Biochemist: What is the target, and where is the site?

Structural biologist: It is bS20, a protein of the bacterial small ribosomal subunit. The site spans helical surfaces, the loop between them and the C-terminal tail. All structures here are models, and every effect on binding is computed from them rather than measured.

Biochemist: The target sequence is: MANHKSAEKRNRQSQDRRIRNRINRTRMRNAIKAVDAAIVEGSQETAQELLMKAVPVIAKTASKGTIHKKNASRKVSRLTKRVNKMQVVA

The starting binder, an antibody Fv numbered sequentially along each chain, is: VH: QVQLEQSGAEVKKPGSSVKVSCKASGPDSIFPSISWVRQAPGQGLEWMGRIFLFFSVTNYAQKFQGRVTFTADKSTATSYMELRSLKSEDTAVYYCARMGPKEPNSGLDVWGLGTTVTVSS VL: DIVMTQSPLSLPVIPGEPASISCRSSQSLVYSNGNNMLDWYLQKPGQSPQLLIYLASRRASGVPDRFSGSGSGTDFTLTISRVEAEDVGVYYCLQRIRPDLRTFGGGTKLEIK

The predicted pose of the binder on its target:
Amino acid sequence: MANHKSAEKRNRQSQDRRIRNRINRTRMRNAIKAVDAAIVEGSQETAQELLMKAVPVIAKTASKGTIHKKNASRKVSRLTKRVNKMQVVA
Amino acid sequence: QVQLEQSGAEVKKPGSSVKVSCKASGPDSIFPSISWVRQAPGQGLEWMGRIFLFFSVTNYAQKFQGRVTFTADKSTATSYMELRSLKSEDTAVYYCARMGPKEPNSGLDVWGLGTTVTVSS
Amino acid sequence: DIVMTQSPLSLPVIPGEPASISCRSSQSLVYSNGNNMLDWYLQKPGQSPQLLIYLASRRASGVPDRFSGSGSGTDFTLTISRVEAEDVGVYYCLQRIRPDLRTFGGGTKLEIK
């Protein structure tokens, strides 16, 4: 009786966690895609604006436990480097 | 095969505004960058600006700054273009188009059918 | 401002023969990664524009290989190796080197003689 109820509770918590992680990962992925689109289009000013909006989304994904903090820092660092290397040839 | 469905034709008076919708449908319609392009009768194509749907970050062509507003509703995959203070010169077909999602940036690879806006007194 | 100049304005062709359309930019379209930020579109009669070539030379999905793009910097060419009747319409180049200014060329109307 007690083992059955504890197992059901763990199952619900596991399913809830999986759903939250999928939502958070998808939100992070979309944020990165937005920055990537501006980088690929050659819009440095727009890419910088989108990066400023994407960084907190990536950081929140780590703070919610969906990804490790090291992974979030690496994603931010790599994305920031790509945006900073953009230039418009005059 | 993603499709961009635009709202129907509109007839407007000078000084009014128009709001055109652009709804993405079909597979892989999850996060486009949507551009707005217009074409006056017998004329070429004119880029008005674009919106990055996820954050609603916009870039407007300078000619339209202050007169145009792009908005988006992520839950319905719908973008909107509102053009204010309409003049007869704004009579045109208004297209929405998405920037292709694959690397490298593949240009405007999907276009709506266009929305005819006629401005006349 | 970036001025895009297309030539010719009108291009009558005989089916089966080649055609070339020129697009010139008042400024270099070379981005820092080496890409030429120039696309080509076709608008067939009564239709929306469709993408043909992106980044000067890359063919969009589903576009026949008789269409090719070339050029760099300020001078670009769209070539159709063998014109077919379905190729009629108005061809536009688009520059996208800057985020707040995209400029279409004035268009080239391709017609069958």
């Amino acid at each position: 009786m007690a083992n059955h109820k504890s197992a059901e509770k763990r199952n619900r918590q596991s399913q809830d966690r999986r759903i939250r992680n999928r939502i958070n990962r998808t939100r992070m992925r979309n944020a990165i895609k937005a920055v990537d689109a501006a980088i690929v289009e050659g819009s440095q000013e727009t890419a910088q604006e989108l990066l400023m909006k994407a960084v907190p989304v990536i950081a929140k994904t780590a703070s919610k436990g969906t990804i490790h903090k090291k992974n979030a820092s690496r994603k931010v660092s790599r994305l920031t480097k790509r945006v900073n290397k953009m230039q418009v040839v005059a | 095969q993603v499709q961009l469905e635009q709202s129907g034709a509109e007839v407007k008076k000078p000084g009014s505004s128009v709001k055109v919708s652009c709804k993405a449908s079909g597979p892989d319609s999850i996060f486009p960058s949507i551009s707005w392009v217009r074409q006056a009768p017998g004329q070429g194509l004119e880029w008005m600006g674009r919106i990055f749907l996820f954050f609603s970050v916009t870039n407007y062509a300078q000619k339209f700054q202050g007169r145009v507003t792009f908005t988006a509703d992520k839950s319905t995959a719908t973008s909107y273009m509102e053009l204010r203070s309409l003049k007869s010169e704004d009579t045109a077909v208004y297209y929405c188009a998405r920037m292709g999602p694959k690397e490298p940036n593949s240009g405007l690879d999907v276009w709506g059918l266009g929305t005819t806006v006629t401005v006349s007194s | 401002d970036i001025v895009m100049t297309q030539s010719p304005l009108s291009l009558p062709v005989i089916p089966g023969e080649p055609a070339s359309i020129s697009c010139r930019s008042s400024q270099s379209l070379v981005y820092s990664n080496g890409n030429n930020m120039l696309d080509w579109y076709l608008q067939k009669p009564g239709q929306s524009p469709q993408l043909l070539i992106y980044l000067a030379s890359r063919r969009a999905s589903g576009v026949p290989d008789r269409f090719s793009g070339s050029g760099s910097g300020t001078d670009f060419t769209l070539t159709i190796s063998r014109v077919e009747a379905e190729d009629v319409g108005v061809y536009y180049c688009l520059q996208r080197i800057r985020p707040d200014l995209r400029t279409f060329g004035g268009g080239t109307k391709l017609e069958i003689k």

What does heavy F54H do?

Structural biologist: It is predicted to destabilize the complex. In CDR-H2, heavy Phe54 lies against target Arg27, Asn30 and Ala31. Histidine loses Arg27, and neighboring heavy Phe55 loses target Ala34. The smaller, more polar ring probably covers this helix less well. The starting design remains the reference, which each new design builds on and is compared with.

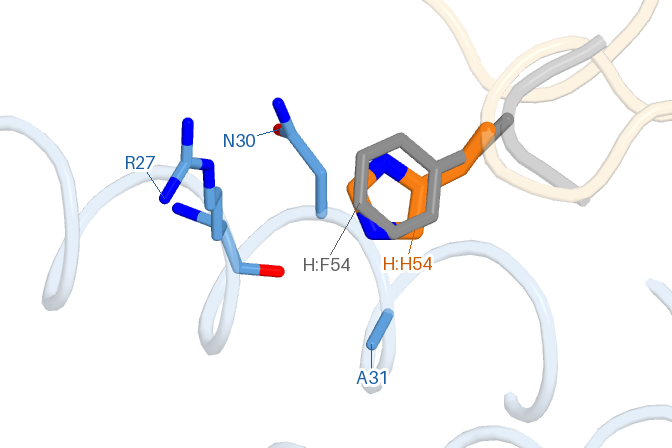
Heavy F54H beside target Arg27, Asn30 and Ala31, with the old side chain gray, the new one orange and the target blue. The close-ups each come from a single predicted structure, whose polar contacts are dashed; some don't hold up in repeat predictions, and the text doesn't count them.

Biochemist: And heavy N105K, in CDR-H3?

Structural biologist: Predicted affinity is essentially unchanged. Asparagine rests against target Val40, while lysine only grazes it, suggesting that this contact contributes little. The reference keeps asparagine.

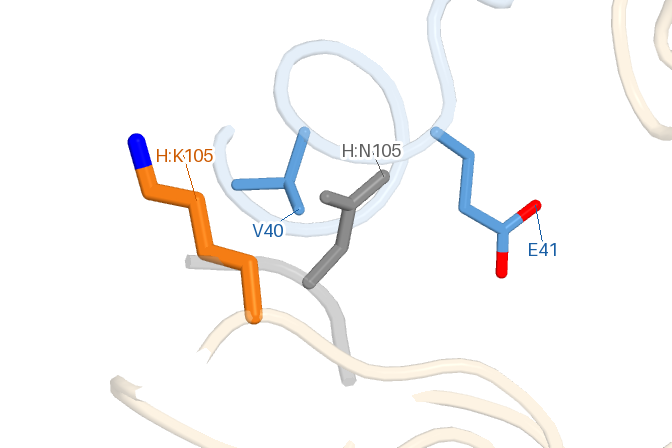
Heavy N105K with target Val40 and Glu41.

Biochemist: What about heavy V57I with light R96K?

Structural biologist: The calculation disfavors the pair, so neither is kept. Heavy Val57 sits against target Glu49, Leu50 and Lys53, whereas light Arg96 has no consistent contact. The variant cannot be placed reliably. Isoleucine's extra carbon might crowd the helix, but I cannot separate the two substitutions.

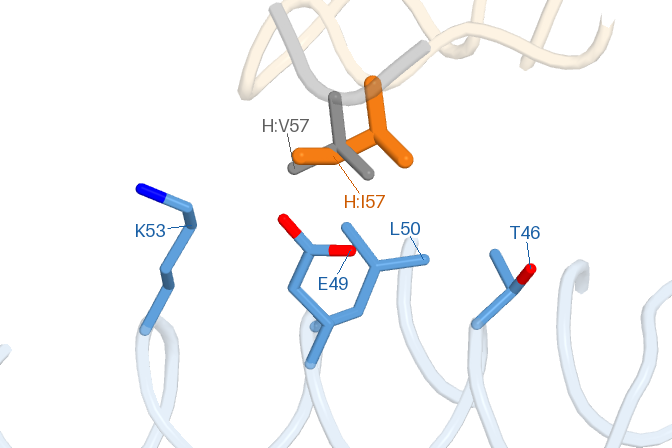
Heavy V57I with target Thr46, Glu49, Leu50 and Lys53.

Biochemist: How does heavy F31Y fare alongside heavy F55M?

Structural biologist: Predicted affinity falls sharply, and the reference stands. Heavy Phe31 only brushes target Asn30, but heavy Phe55 nestles among target Ala31, Ala34, Leu50, Lys53, Ala54 and Val57. Small alanines leave room for a ring there, which flexible methionine may fill poorly. The binding mode becomes uncertain, though, and the tyrosine could share responsibility.

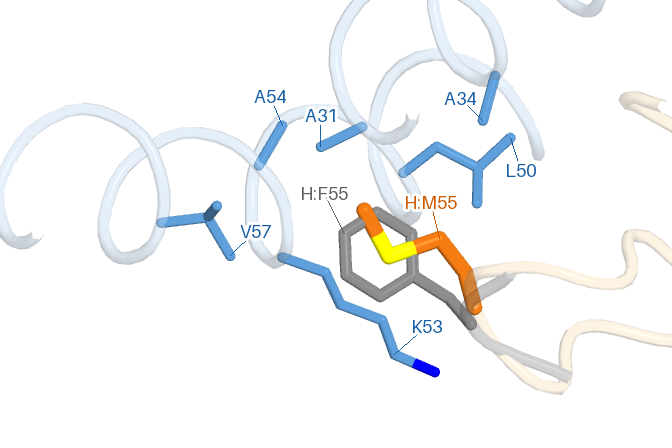
Heavy F55M with target Ala31, Ala34, Leu50, Lys53, Ala54 and Val57.

Biochemist: Suppose the only substitution is heavy V57N.

Structural biologist: That is predicted to be harmful, so valine stays. Asparagine retains target Leu50 but loses Glu49 and Lys53. Although those residues are charged, their side chains have hydrocarbon stems, which probably suit valine better than a polar amide.

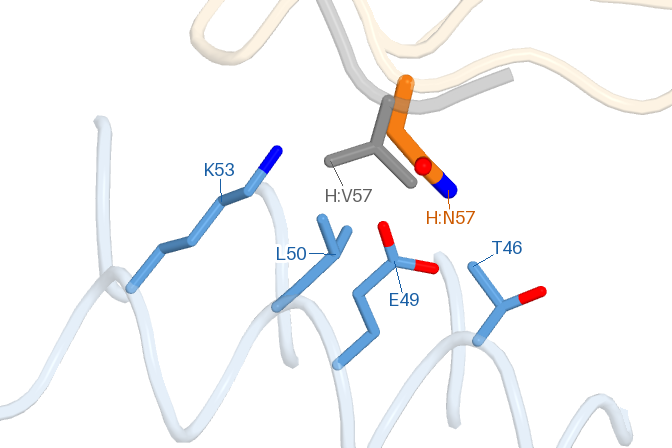
Heavy V57N with target Thr46, Glu49, Leu50 and Lys53.

Biochemist: What happens with light R102W, in CDR-L3?

Structural biologist: It is predicted to stabilize the complex and becomes the reference. Arginine forms a salt bridge with target Glu41, while tryptophan hardly reaches it, so the contacts do not explain the gain. Heavy Arg50 already pairs with that glutamate, which may make this bridge dispensable.

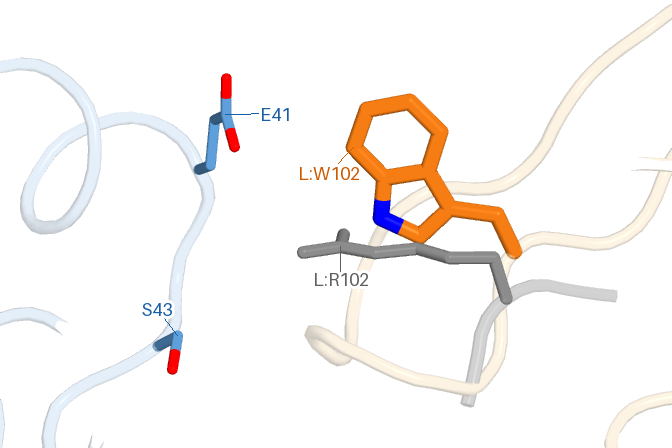
Light R102W with target Glu41 and Ser43.

Biochemist: And heavy S33A together with heavy F55I?

Structural biologist: The calculation strongly disfavors them, and both are dropped. Heavy Ser33 hydrogen-bonds to target Glu41, and alanine lacks its hydroxyl. Isoleucine puts a branched side chain in place of the flat ring between the helices. Either could matter, and no dependable pose emerges to distinguish them.

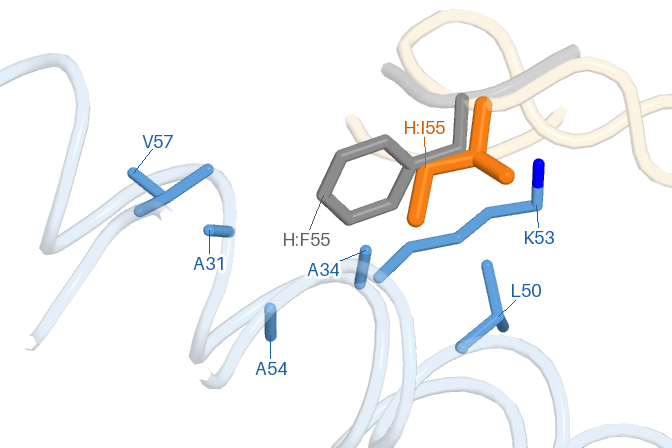
Heavy F55I, overlaid on the reference pose, with target Ala31, Ala34, Leu50, Lys53, Ala54 and Val57.

Biochemist: What comes of heavy M99R with light R98Q?

Structural biologist: Predicted affinity rises, and both enter the reference. In CDR-H3, methionine merely leans on target Glu41, whereas arginine makes a salt bridge with it. Light position 98 has no stable contact before or after. The charge pair is the likelier explanation, though removing a positive charge near this basic protein could also help.

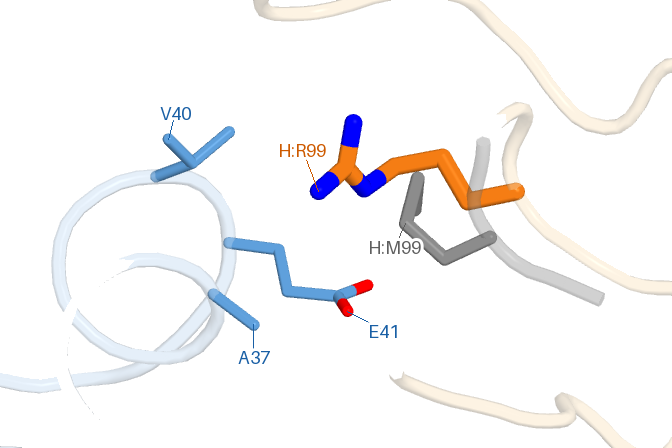
Heavy M99R with target Ala37, Val40 and Glu41.

Biochemist: How about light V30L with light I97F?

Structural biologist: The pair is predicted to be helpful and is carried forward. Light position 30 makes no lasting contact with either side chain, and Phe97, like isoleucine, rests on target Val89. Nearby, light Tyr31 gains contact with target Gln87, and light Ser32 gains hydrogen bonds to it through backbone and side chain. The larger residues may settle the loops against the tail, but their separate shares are unknown.

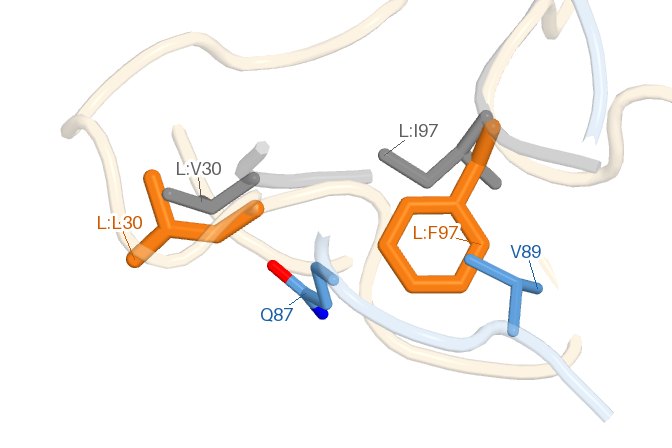
Light I97F and V30L with target Gln87 and Val89.

Biochemist: What is the effect of light Y31H, in CDR-L1?

Structural biologist: It is predicted to destabilize the complex greatly, so tyrosine stays. Tyr31 lies against target Gln87 and Val89, while histidine only skims target Ile39 and Val40. Light Ser32 also loses a hydrogen bond to Gln87, and heavy Arg99 loses target Val40. The larger ring seems to support the contacts around it.

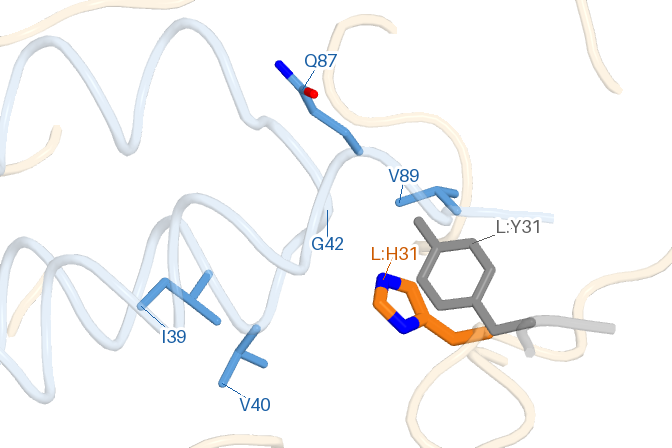
Light Y31H with target Ile39, Val40, Gly42, Gln87 and Val89.

Biochemist: And heavy F52L combined with light F97H?

Structural biologist: Predicted affinity falls steeply, and neither is retained. Heavy Phe52 spans target Ala37, Ala38, Glu41, Thr46 and Leu50, and light Phe97 covers target Val89. Leucine offers less surface and histidine is more polar, so both patches may suffer, but the model is too uncertain to show how.

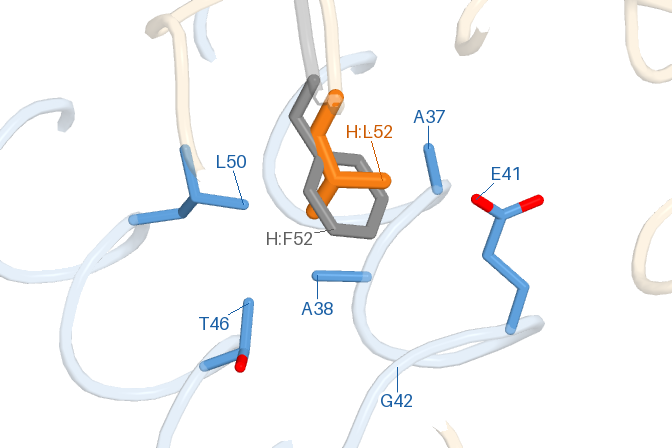
Heavy F52L, overlaid on the reference pose, with target Ala37, Ala38, Glu41, Gly42, Thr46 and Leu50.

Biochemist: What about heavy R50Y with heavy F55W?

Structural biologist: These are predicted to be very harmful, leaving the reference as it is. Heavy Arg50 holds target Glu41 by a salt bridge and a hydrogen bond to its backbone. Tyrosine lacks the charge, and tryptophan may be too bulky for the hollow that Phe55 occupies. Without a trustworthy pose, both explanations are tentative.

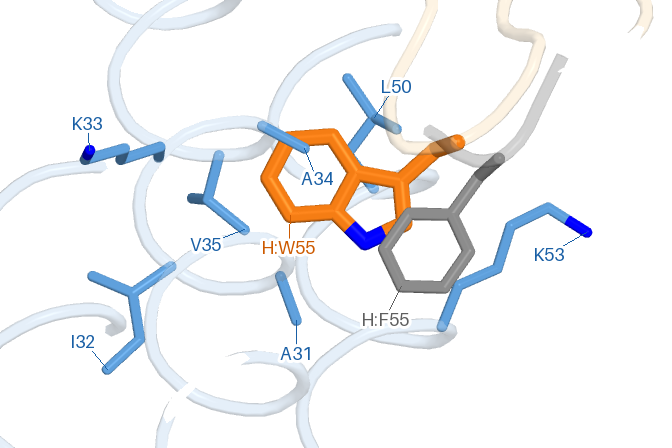
Heavy F55W, overlaid on the reference pose, with target Ala31, Ile32, Lys33, Ala34, Val35, Leu50 and Lys53.

Biochemist: How does heavy R99A alone compare?

Structural biologist: It is disfavored by the calculation, so arginine remains. Arg99 lies against target Val40 and Glu41 and forms a salt bridge with the latter, which alanine scarcely touches. This isolates the arginine's contribution, probably a matter of both reach and charge.

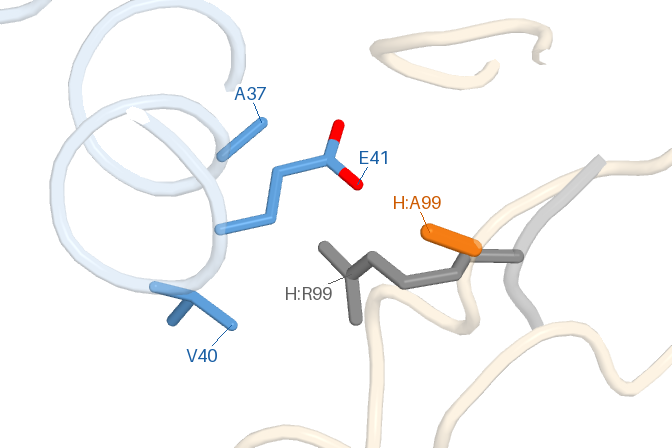
Heavy R99A with target Ala37, Val40 and Glu41.

Biochemist: And heavy S33G with heavy N105S?

Structural biologist: Together they are predicted to be harmless, but bring no gain and are not adopted. Gly33 hydrogen-bonds to target Glu41 through its backbone, replacing serine's bond, while Ser105 makes only glancing contact with target Val40. Heavy Arg50 loses its bridge to Glu41, and heavy Pro32 loses target Ala37. Perhaps in compensation, heavy Asp28 forms a salt bridge with target Lys33, and heavy Phe31 settles against target Asn30 and Lys33.

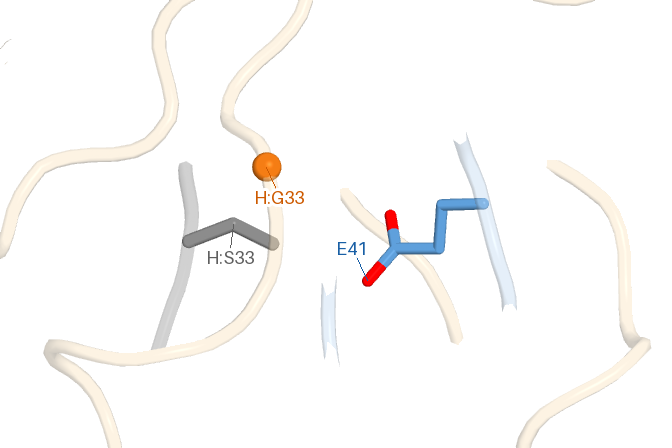
Heavy S33G with target Glu41.

Biochemist: What does light F97Y do?

Structural biologist: The calculation is roughly indifferent, and phenylalanine stays. Tyrosine preserves the contact with target Val89 and adds a hydrogen bond to target Gln87. That bond may only repay the cost of taking polar groups away from water.

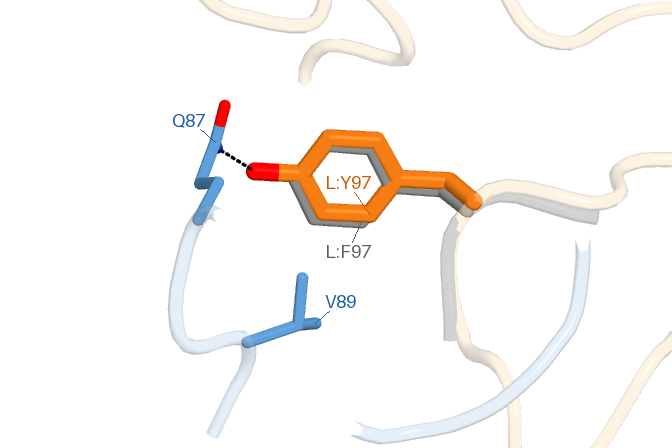
Light F97Y with target Gln87 and Val89.

Biochemist: How does heavy F52L fare with light Q98L?

Structural biologist: A large fall in affinity is predicted, and the reference is unchanged. Light Gln98 just brushes target Val89 and Ala90, whereas heavy Phe52 bridges the helices. The variant has no reliable placement. Both designs containing F52L behave this way, which points to the lost ring, though neither isolates it.

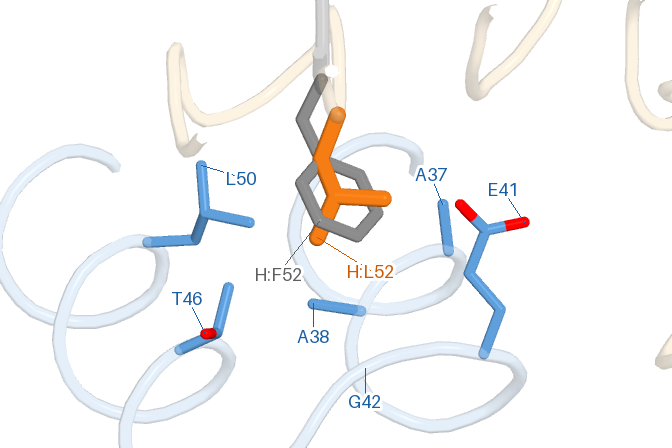
Heavy F52L, overlaid on the reference pose, with target Ala37, Ala38, Glu41, Gly42, Thr46 and Leu50.

Biochemist: What about light Q98M with light P99Y?

Structural biologist: They are strongly disfavored by the calculation and are left out. Light Pro99 fits against target Gly42, Ser43 and Val89, and tyrosine loses Val89. Methionine gives up glutamine's faint touch on the tail, and light Ser32 loses its backbone hydrogen bond to target Gln87. Proline's rigidity may shape CDR-L3, although either substitution could be responsible.

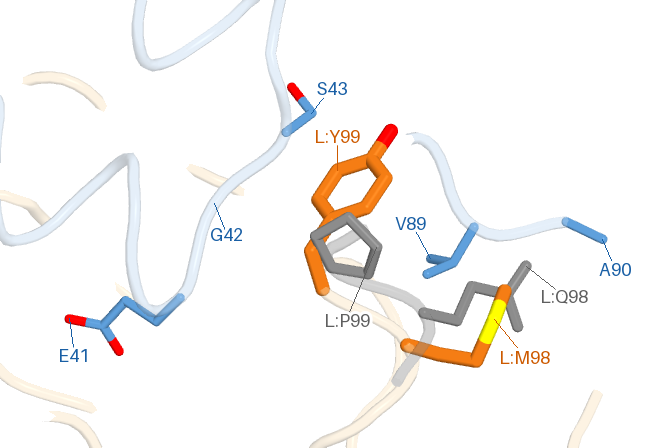
Light P99Y and Q98M with target Glu41, Gly42, Ser43, Val89 and Ala90.

Biochemist: And heavy R99N with light F97M?

Structural biologist: The combination is predicted to destabilize the complex severely, and is not kept. Asparagine trades the salt bridge to target Glu41 for a hydrogen bond and loses target Val40. Methionine no longer holds target Val89, nor does light Pro99, and light Ser32 loses its hydrogen bonds to target Gln87. Weakening both regions together may explain the size of the loss.

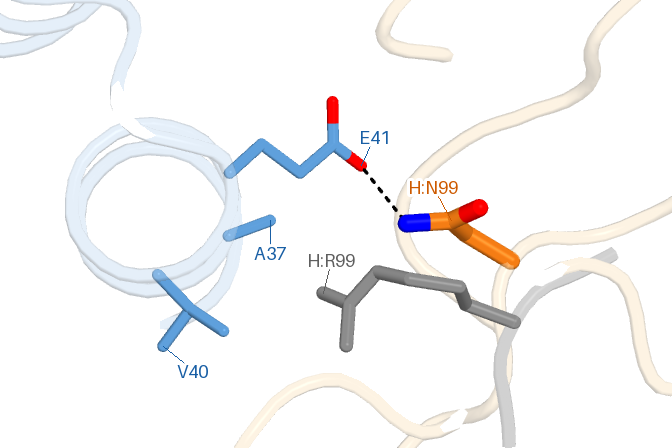
Heavy R99N with target Ala37, Val40 and Glu41.

Biochemist: Which design is best overall?

Structural biologist: The one carrying heavy M99R and light V30L, I97F, R98Q and R102W. Its modelled interface is confident, with Trp102 now resting against target Glu41, and its predicted affinity is far above that of the starting design.

Its sequence is: VH: QVQLEQSGAEVKKPGSSVKVSCKASGPDSIFPSISWVRQAPGQGLEWMGRIFLFFSVTNYAQKFQGRVTFTADKSTATSYMELRSLKSEDTAVYYCARRGPKEPNSGLDVWGLGTTVTVSS VL: DIVMTQSPLSLPVIPGEPASISCRSSQSLLYSNGNNMLDWYLQKPGQSPQLLIYLASRRASGVPDRFSGSGSGTDFTLTISRVEAEDVGVYYCLQRFQPDLWTFGGGTKLEIK

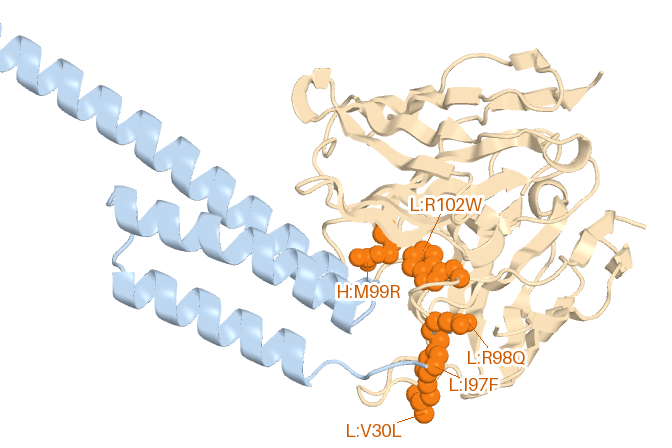
The final complex, with the target pale blue, the binder pale orange and side chains that differ from the start as orange spheres.

Biochemist: So what does this target want from a binder?

Structural biologist: The predictions favor nonpolar cover for the alanine-rich helical surface and target Leu50, supplied by phenylalanines at heavy 52, 54 and 55 and valine at heavy 57. The evidence at 52 and 55 comes only from paired substitutions. Target Glu41 suits arginine at heavy 99, supported by heavy Arg50 and a hydrogen bond from heavy 33, while light 102 does better with tryptophan than another arginine. At the tail, target Gln87 and Val89 suit light Tyr31, hydrogen bonds from light Ser32, phenylalanine or tyrosine at light 97, and probably light Pro99. Heavy 105 appears tolerant.

The calculations argue against histidine in place of the larger rings, a polar amide at heavy 57 and short, neutral side chains at heavy 99, and they give reason to be wary of resizing heavy 52 or 55.